The target is a bacterial transferase hexapeptide repeat containing protein.

Target sequence: MNGRVTIYGSSYEMFSAEPYLVTLGDNVFISVGASFVCHDGSTLPFRKNIPDLELAGRINVGDNIFIGKGALVLPGVSIGNNCIVGANAVVAKDVPNNSVVAGNPARVIKSTDDFLAKAKRNSLKIGNLYGKDKVDAYKKIFDVK

Starting minibinder sequence: SKNEVEIDDDVSGFSEKDKKEAFEELDELAKEFVKENPNFKVKDMDVKFKDGIISLSMILEDEDPGKLMEFASKVNKVIYRITSQN

Computed backbone of the complex, before any changes:
Amino acid sequence: MNGRVTIYGSSYEMFSAEPYLVTLGDNVFISVGASFVCHDGSTLPFRKNIPDLELAGRINVGDNIFIGKGALVLPGVSIGNNCIVGANAVVAKDVPNNSVVAGNPARVIKSTDDFLAKAKRNSLKIGNLYGKDKVDAYKKIFDVK
Amino acid sequence: SKNEVEIDDDVSGFSEKDKKEAFEELDELAKEFVKENPNFKVKDMDVKFKDGIISLSMILEDEDPGKLMEFASKVNKVIYRITSQN
Repeated sequence: MNGRVTIYGSSYEMFSAEPYLVTLGDNVFISVGASFVCHDGSTLPFRKNIPDLELAGRINVGDNIFIGKGALVLPGVSIGNNCIVGANAVVAKDVPNNSVVAGNPARVIKSTDDFLAKAKRNSLKIGNLYGKDKVDAYKKIFDVK
Repeated sequence: SKNEVEIDDDVSGFSEKDKKEAFEELDELAKEFVKENPNFKVKDMDVKFKDGIISLSMILEDEDPGKLMEFASKVNKVIYRITSQN
């Protein structure tokens, strides 16, 4: 961990059994149900015949990152800087800088710059509101009584 | 420089007694971890309860990023247990 990390919704197994194999950069946001798995339990059925069989890998996460709800990051993956991991994505391969990934297996679907450009155009401009003011603003925007 | 952790989670029915017990449990975890890891420091730990959300903020210091992750993982498990029982 090399900066500020914000976790939305705790999970017992978020960092699995080897949290020391996970590196998180600065300005990292992790949503509820996301998980980082550093060892591969798929070796277990073979240990009767190969008792010391083990596969594992570090997970490295860069700076300015959002990890979506329920996303799964697999052993040995490096996620670059300025990345967004979609909800329920299964990240089995490295993610380049400035990438939005989604799906299982996760694939790059757009650049983070392109995501930001669209988000600016479609912004509801209420991200700085909180509490009752934000609820009231949402209800007005979506015509909720 | 400093490493900041914020953990926000939903709670309901959290009494002043529950708040005190949560803080004491986290404080004891920090003491135990520092005892086992003499260079590790926990600073500015703050637990807030507002509008049905627990918000834990703390500043962690160690030269080894792996130690920061080990502690953050332990804290995350404690918060999960506390919020899941209420």

All structures and binding changes described here are a computational model's predictions, not laboratory observations.

## Trial 1: V5→W

Binder V5, in the first strand, rests against target M1. What does V5→W do?

Result: The design ranks lower, and the start remains the parent sequence. W5 finds no stable partner and the binder adopts a different pose, suggesting that tryptophan is too bulky for the original arrangement.

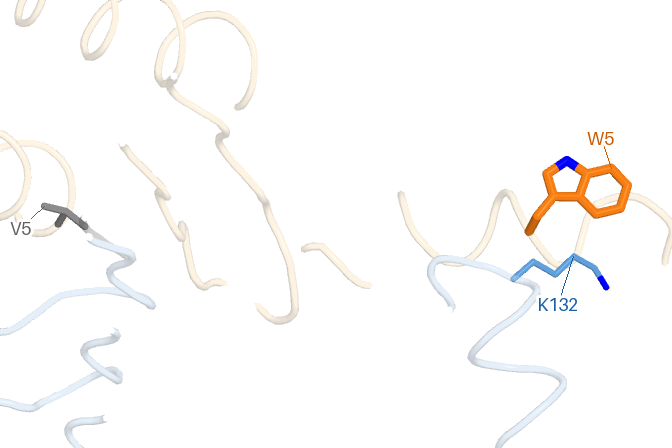
V5→W near target K132, with the old binder overlaid on the new pose, the old side chain gray, the new one orange and the target blue. Dashes in these pictures mark polar contacts in a single prediction; the discussion ignores those that don't recur across predictions.

## Trial 2: D8→H

Binder D8, further along that strand, forms backbone hydrogen bonds with target I7 and G9. How does D8→H fare?

Result: Predicted affinity increases, and H8 joins the parent sequence. It keeps the backbone bonds and lies against target Y8, while binder P65 gains contact with target N2. A ring probably suits the tyrosine's surface better than a short, charged side chain does.

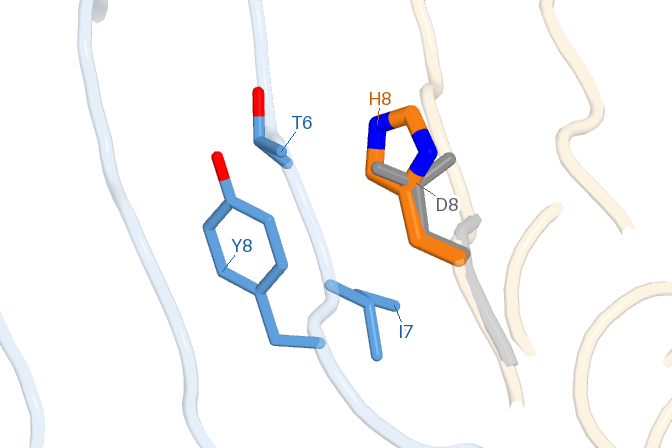
D8→H with target T6, I7 and Y8.

## Trial 3: Y80→A

In the binder's second helix, Y80 touches target S10, S11 and Y12, and its backbone hydrogen-bonds to S10. What follows from Y80→A?

Result: The ranking is about the same, so the mutation is not kept. Alanine reaches the same target residues, and binder N76 gains contacts with target S10 and M14, though some others are lost. The tyrosine ring appears dispensable.

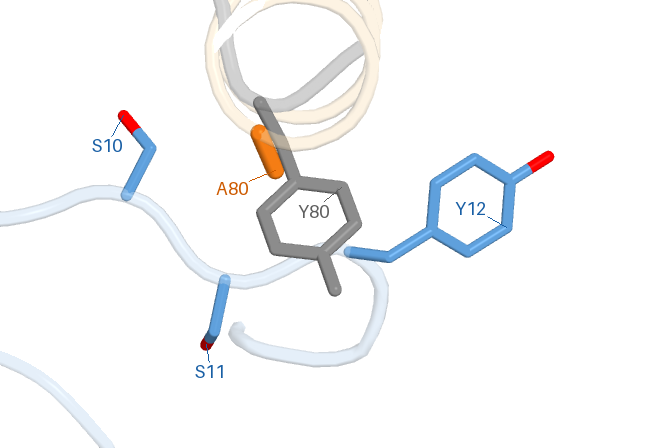
Y80→A with target S10, S11 and Y12.

## Trial 4: K2→T/E70→Y

Binder strand residue K2 grazes target G3 and R4, while helix residue E70 lies against target Y20. What happens with K2→T/E70→Y?

Result: The modelled interaction gets weaker, and both mutations are dropped. Y70 meets target P19 instead of Y20, and binder P65 and L68 lose contacts at the target's N-terminus. Those losses may matter, but neither mutation can be singled out.

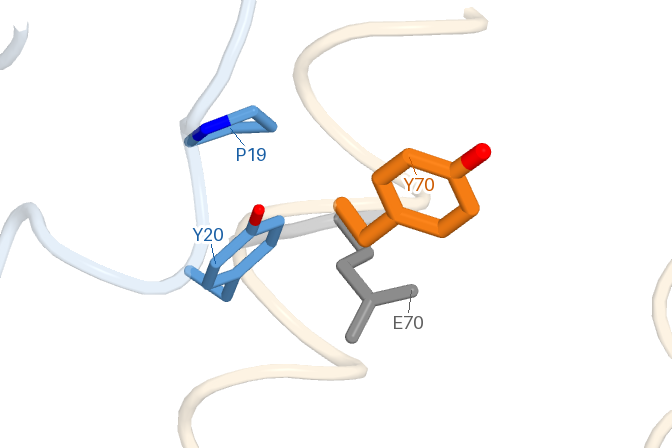
E70→Y with target P19 and Y20.

## Trial 5: K77→S

K77 on the binder's helix leans on target Y12. How does K77→S compare?

Result: It is predicted to weaken binding, so K77 stays. Serine only brushes target S11, Y12 and E13, and binder P65 loses its contacts with target M1 and N2. A small polar group probably covers the Y12 ring less well than lysine's hydrocarbon stem.

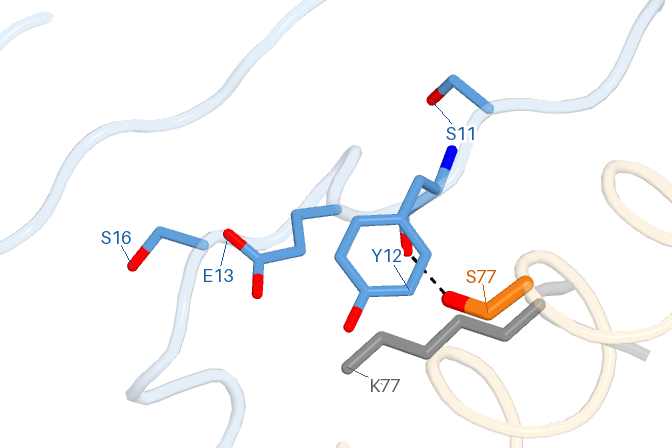
K77→S with target S11, Y12, E13 and S16.

## Trial 6: E4→L/E6→D

Binder E4 and E6 pair with the target strand through their backbones, and both form salt bridges with target R4. What is the effect of E4→L/E6→D?

Result: Predicted affinity decreases, leaving the parent sequence unchanged. Backbone pairing persists and D6 still bridges to R4, which leucine can only lie against. Contacts also shift around target M1, N2 and G3, so the lost salt bridge is not necessarily the cause.

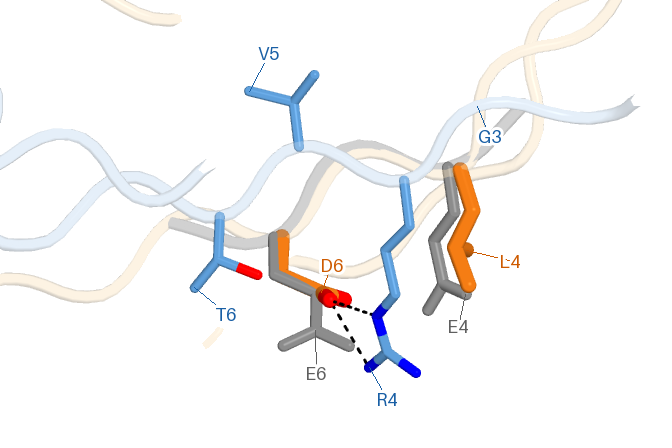
E4→L/E6→D with target G3, R4, V5 and T6.

## Trial 7: N76→L/Y80→A

Binder helix residue N76 touches target S10 and hydrogen-bonds to the S11 backbone, while binder Y80 covers target S10 through Y12. Where does N76→L/Y80→A rank?

Result: It ranks higher and becomes the parent sequence. L76 gives up the hydrogen bond but contacts target I7, M14 and F15 as well as S10. Since Y80→A alone makes little difference, the gain likely comes from leucine fitting this hydrophobic patch.

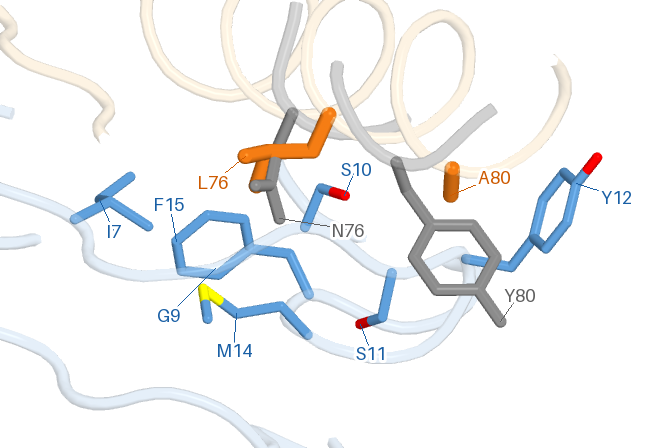
N76→L/Y80→A with target I7, S10, S11, Y12, M14 and F15.

## Trial 8: E4→D/E70→W

Binder E4 pairs with the charge of target R4, and binder E70 meets target Y20. What does E4→D/E70→W change?

Result: Predicted affinity holds roughly steady, and neither mutation is kept. D4 preserves the salt bridge and W70 spans target P19 and Y20. Binder V5, L68 and M69 lose contact with target M1, so gains and losses may cancel.

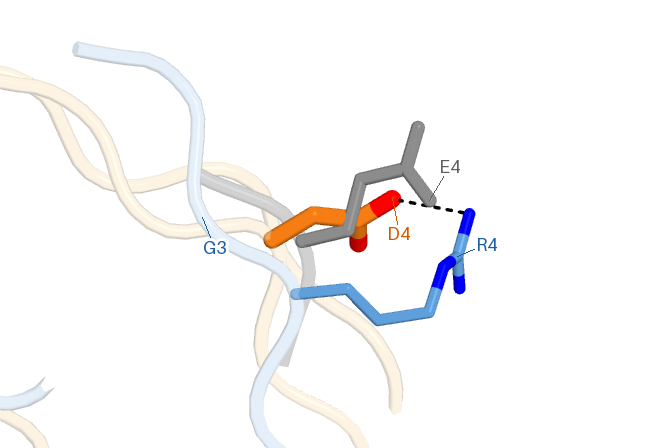
E4→D with target G3 and R4.

## Trial 9: V5→M/M69→W

Binder V5 touches target M1, and helix residue M69 nestles among target M1, F15, P19, V22 and L24. How does V5→M/M69→W perform?

Result: The pair is predicted to weaken binding and is set aside. W69 reaches target V5 but loses M1 and V22, while M5 hardly engages the target. Flexible methionine may fit position 69 better than a rigid ring, though either mutation could be responsible.

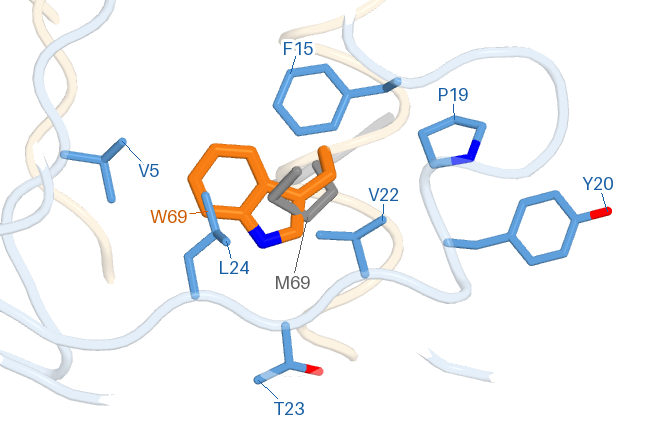
M69→W with target V5, F15, P19, V22 and L24.

## Trial 10: G66→I

G66, early in the binder's second helix, makes only glancing contact with target Y20. What comes of G66→I?

Result: The variant ranks lower, so glycine stays. Isoleucine does settle against Y20, and the contacts do not explain the decline.

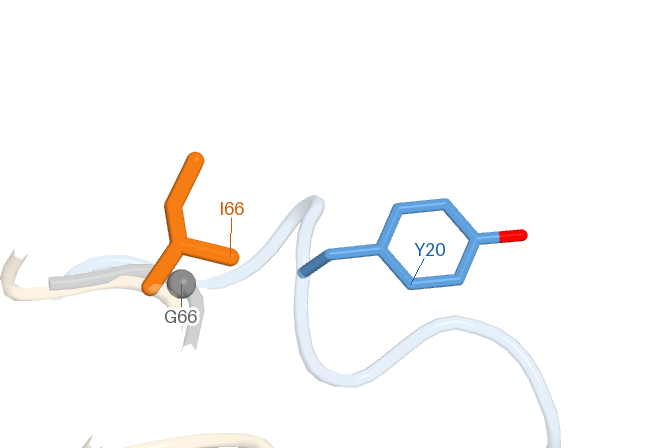
G66→I with target Y20.

## Trial 11: E6→S

Binder E6 lies against target T6 and shares backbone hydrogen bonds with target V5 and I7. Does E6→S matter?

Result: The modelled interaction is about as strong, and the parent sequence stands. Serine keeps these contacts, although binder E4 loses its salt bridge to target R4. Position 6 seems to contribute mainly through its backbone.

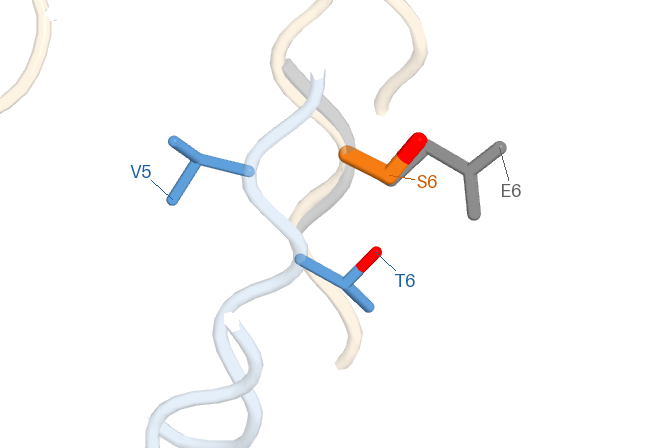
E6→S with target V5 and T6.

## Trial 12: N3→T/I7→M

On the binder's strand, N3 skims target M1, N2 and G3, and I7 meets the target's own I7. What does N3→T/I7→M do?

Result: The ranking hardly moves, and neither mutation is carried forward. T3 touches target M1 and hydrogen-bonds to the M1 and N2 backbone, while M7 keeps isoleucine's contact. Binder V5 loses target M1, which may offset the additions.

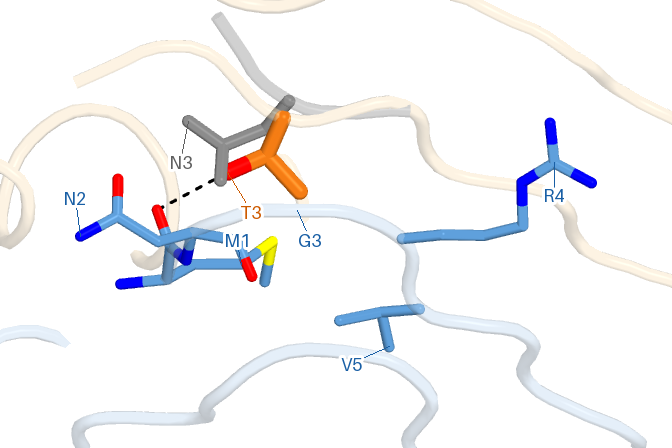
N3→T with target M1 through V5.

## Trial 13: S73→R

Binder helix residue S73 sits against target F15 and P19. How does the design respond to S73→R?

Result: Predicted affinity decreases, and serine is retained. Arginine keeps both contacts and adds a hydrogen bond to the backbone of target S16, so contacts alone do not account for this. Partly burying a large, charged group beside hydrophobic residues may be costly.

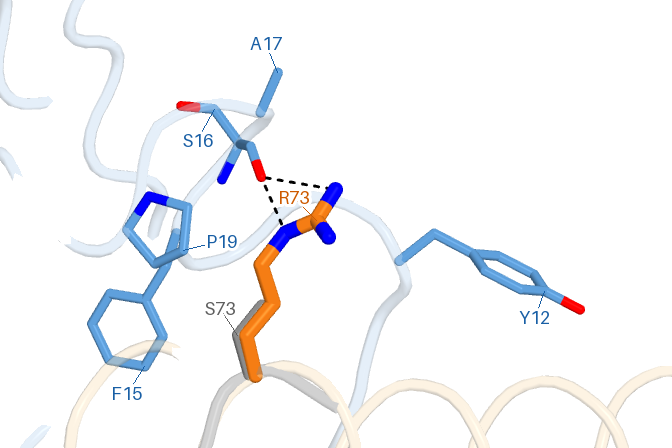
S73→R with target F15, S16 and P19.

## Trial 14: K2→R/E4→V

Binder K2 is only loosely in touch with target G3, while binder E4 forms a salt bridge with target R4. What happens with K2→R/E4→V?

Result: Predicted binding is essentially unchanged, and the parent sequence stays. R2 remains peripheral, and V4 keeps the backbone pairing and contact with R4 without the salt bridge.

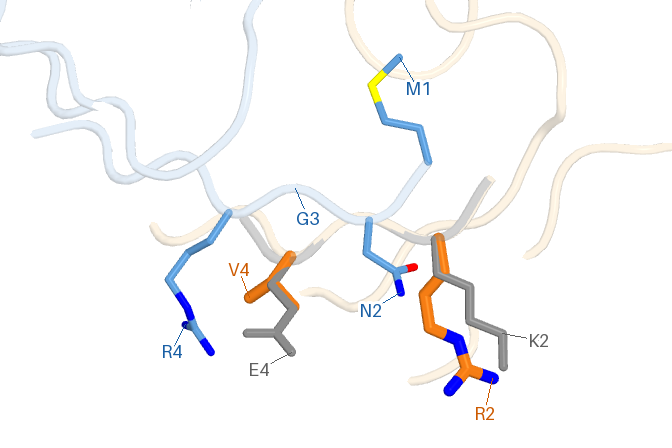
K2→R/E4→V with target M1, N2, G3 and R4.

## Trial 15: N3→M/A72→I

Binder N3 lightly brushes target M1 through G3, and helix residue A72 scarcely reaches target M1. How does N3→M/A72→I fare?

Result: The modelled interaction gets stronger, and both mutations enter the parent sequence. M3 rests on target V5, I72 grazes target I7 and F15, and binder K2 gains backbone pairing with target M1, although binder V5, I7 and L68 lose contacts. Added hydrophobic bulk facing nonpolar target residues may explain the gain, but the credit cannot be divided.

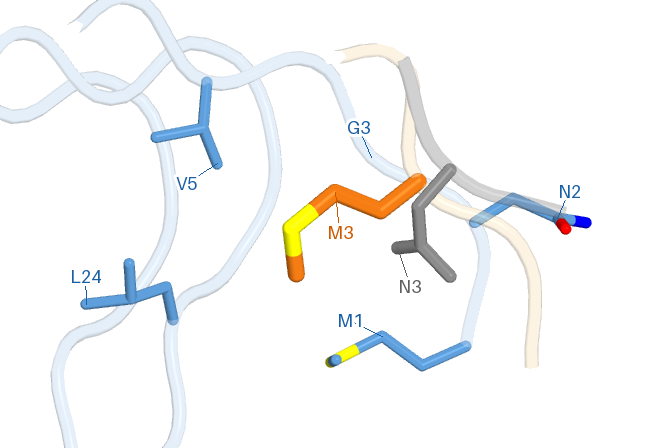
N3→M with target M1, N2, G3, V5 and L24.

## Trial 16: E4→V

Binder E4 still bridges to target R4 and pairs with the backbone of target G3 and V5. What does E4→V do alone?

Result: It ranks about level with the parent sequence and is not adopted. Only the salt bridge disappears, which suggests that this charge pair adds little, perhaps because water competes for both partners.

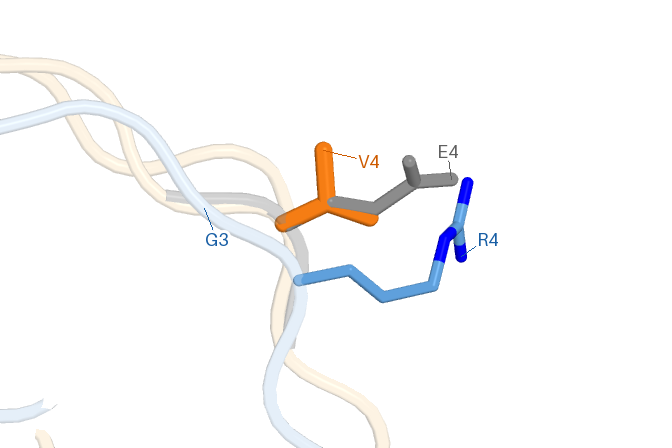
E4→V with target G3 and R4.

## Trial 17: K77→A

Binder K77 continues to lie against target Y12. What follows from K77→A?

Result: Predicted affinity is much the same, and lysine stays. Alanine maintains the Y12 contact that serine loosens in an earlier parent sequence, so nonpolar contact probably matters more here than length or charge.

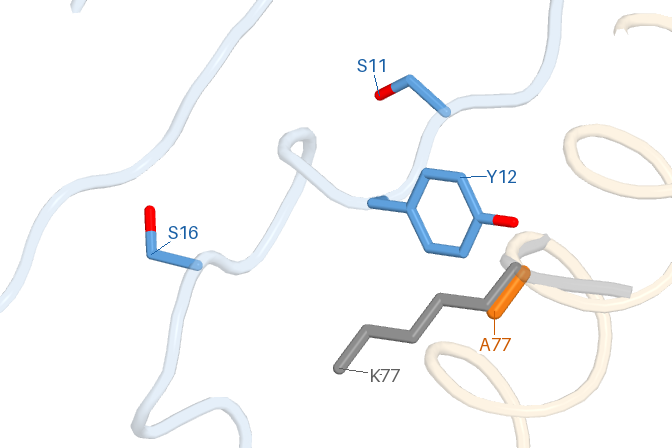
K77→A with target S11, Y12 and S16.

## Trial 18: H8→Y

Binder H8 rests on target Y8 and pairs with the backbone of target I7 and G9. How does H8→Y compare?

Result: The two rank about equally, and histidine remains. Tyrosine keeps those contacts and adds target T6, consistent with either ring serving this position.

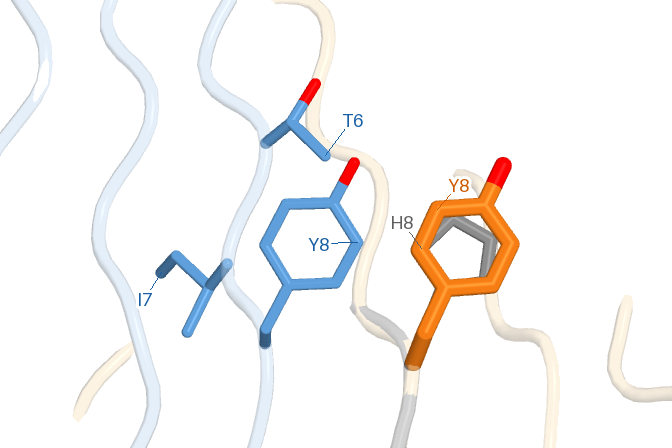
H8→Y with target T6, I7 and Y8.

## What does this target want from a binder?

The best design carries N3→M/D8→H/A72→I/N76→L/Y80→A. It ranks far higher than the start, and its interface is predicted with confidence.

Final sequence: SKMEVEIHDDVSGFSEKDKKEAFEELDELAKEFVKENPNFKVKDMDVKFKDGIISLSMILEDEDPGKLMEFISKVLKVIARITSQN

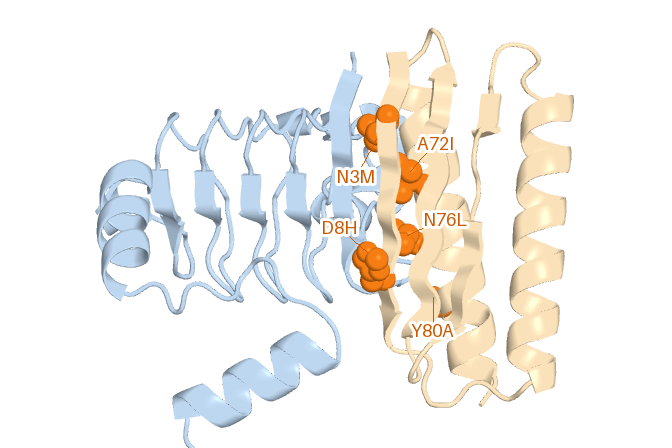
The final complex, with the target pale blue, the binder pale orange and side chains that differ from the start as orange spheres.

The predictions favor a binder strand whose positions 2, 4, 6 and 8 pair with the target backbone from M1 to G9. A ring at position 8, histidine or tyrosine, suits target Y8. The acidic side chains at 4 and 6 appear individually replaceable.

On the binder's helix, they favor leucine at 76 against target I7, M14 and F15, and support keeping methionine at 69 against target F15, P19, V22 and L24. Methionine at strand position 3 and isoleucine at 72 are favored as a pair. Positions 77 and 80 lie against target Y12, where alanine appears sufficient.

The predictions disfavor tryptophan at binder position 5, isoleucine at 66, arginine at 73 and serine at 77, along with the combinations K2→T/E70→Y, E4→L/E6→D and V5→M/M69→W. Extra contacts alone do not ensure higher predicted affinity, which tends to follow well-fitted hydrophobic or aromatic side chains beside an intact strand pairing.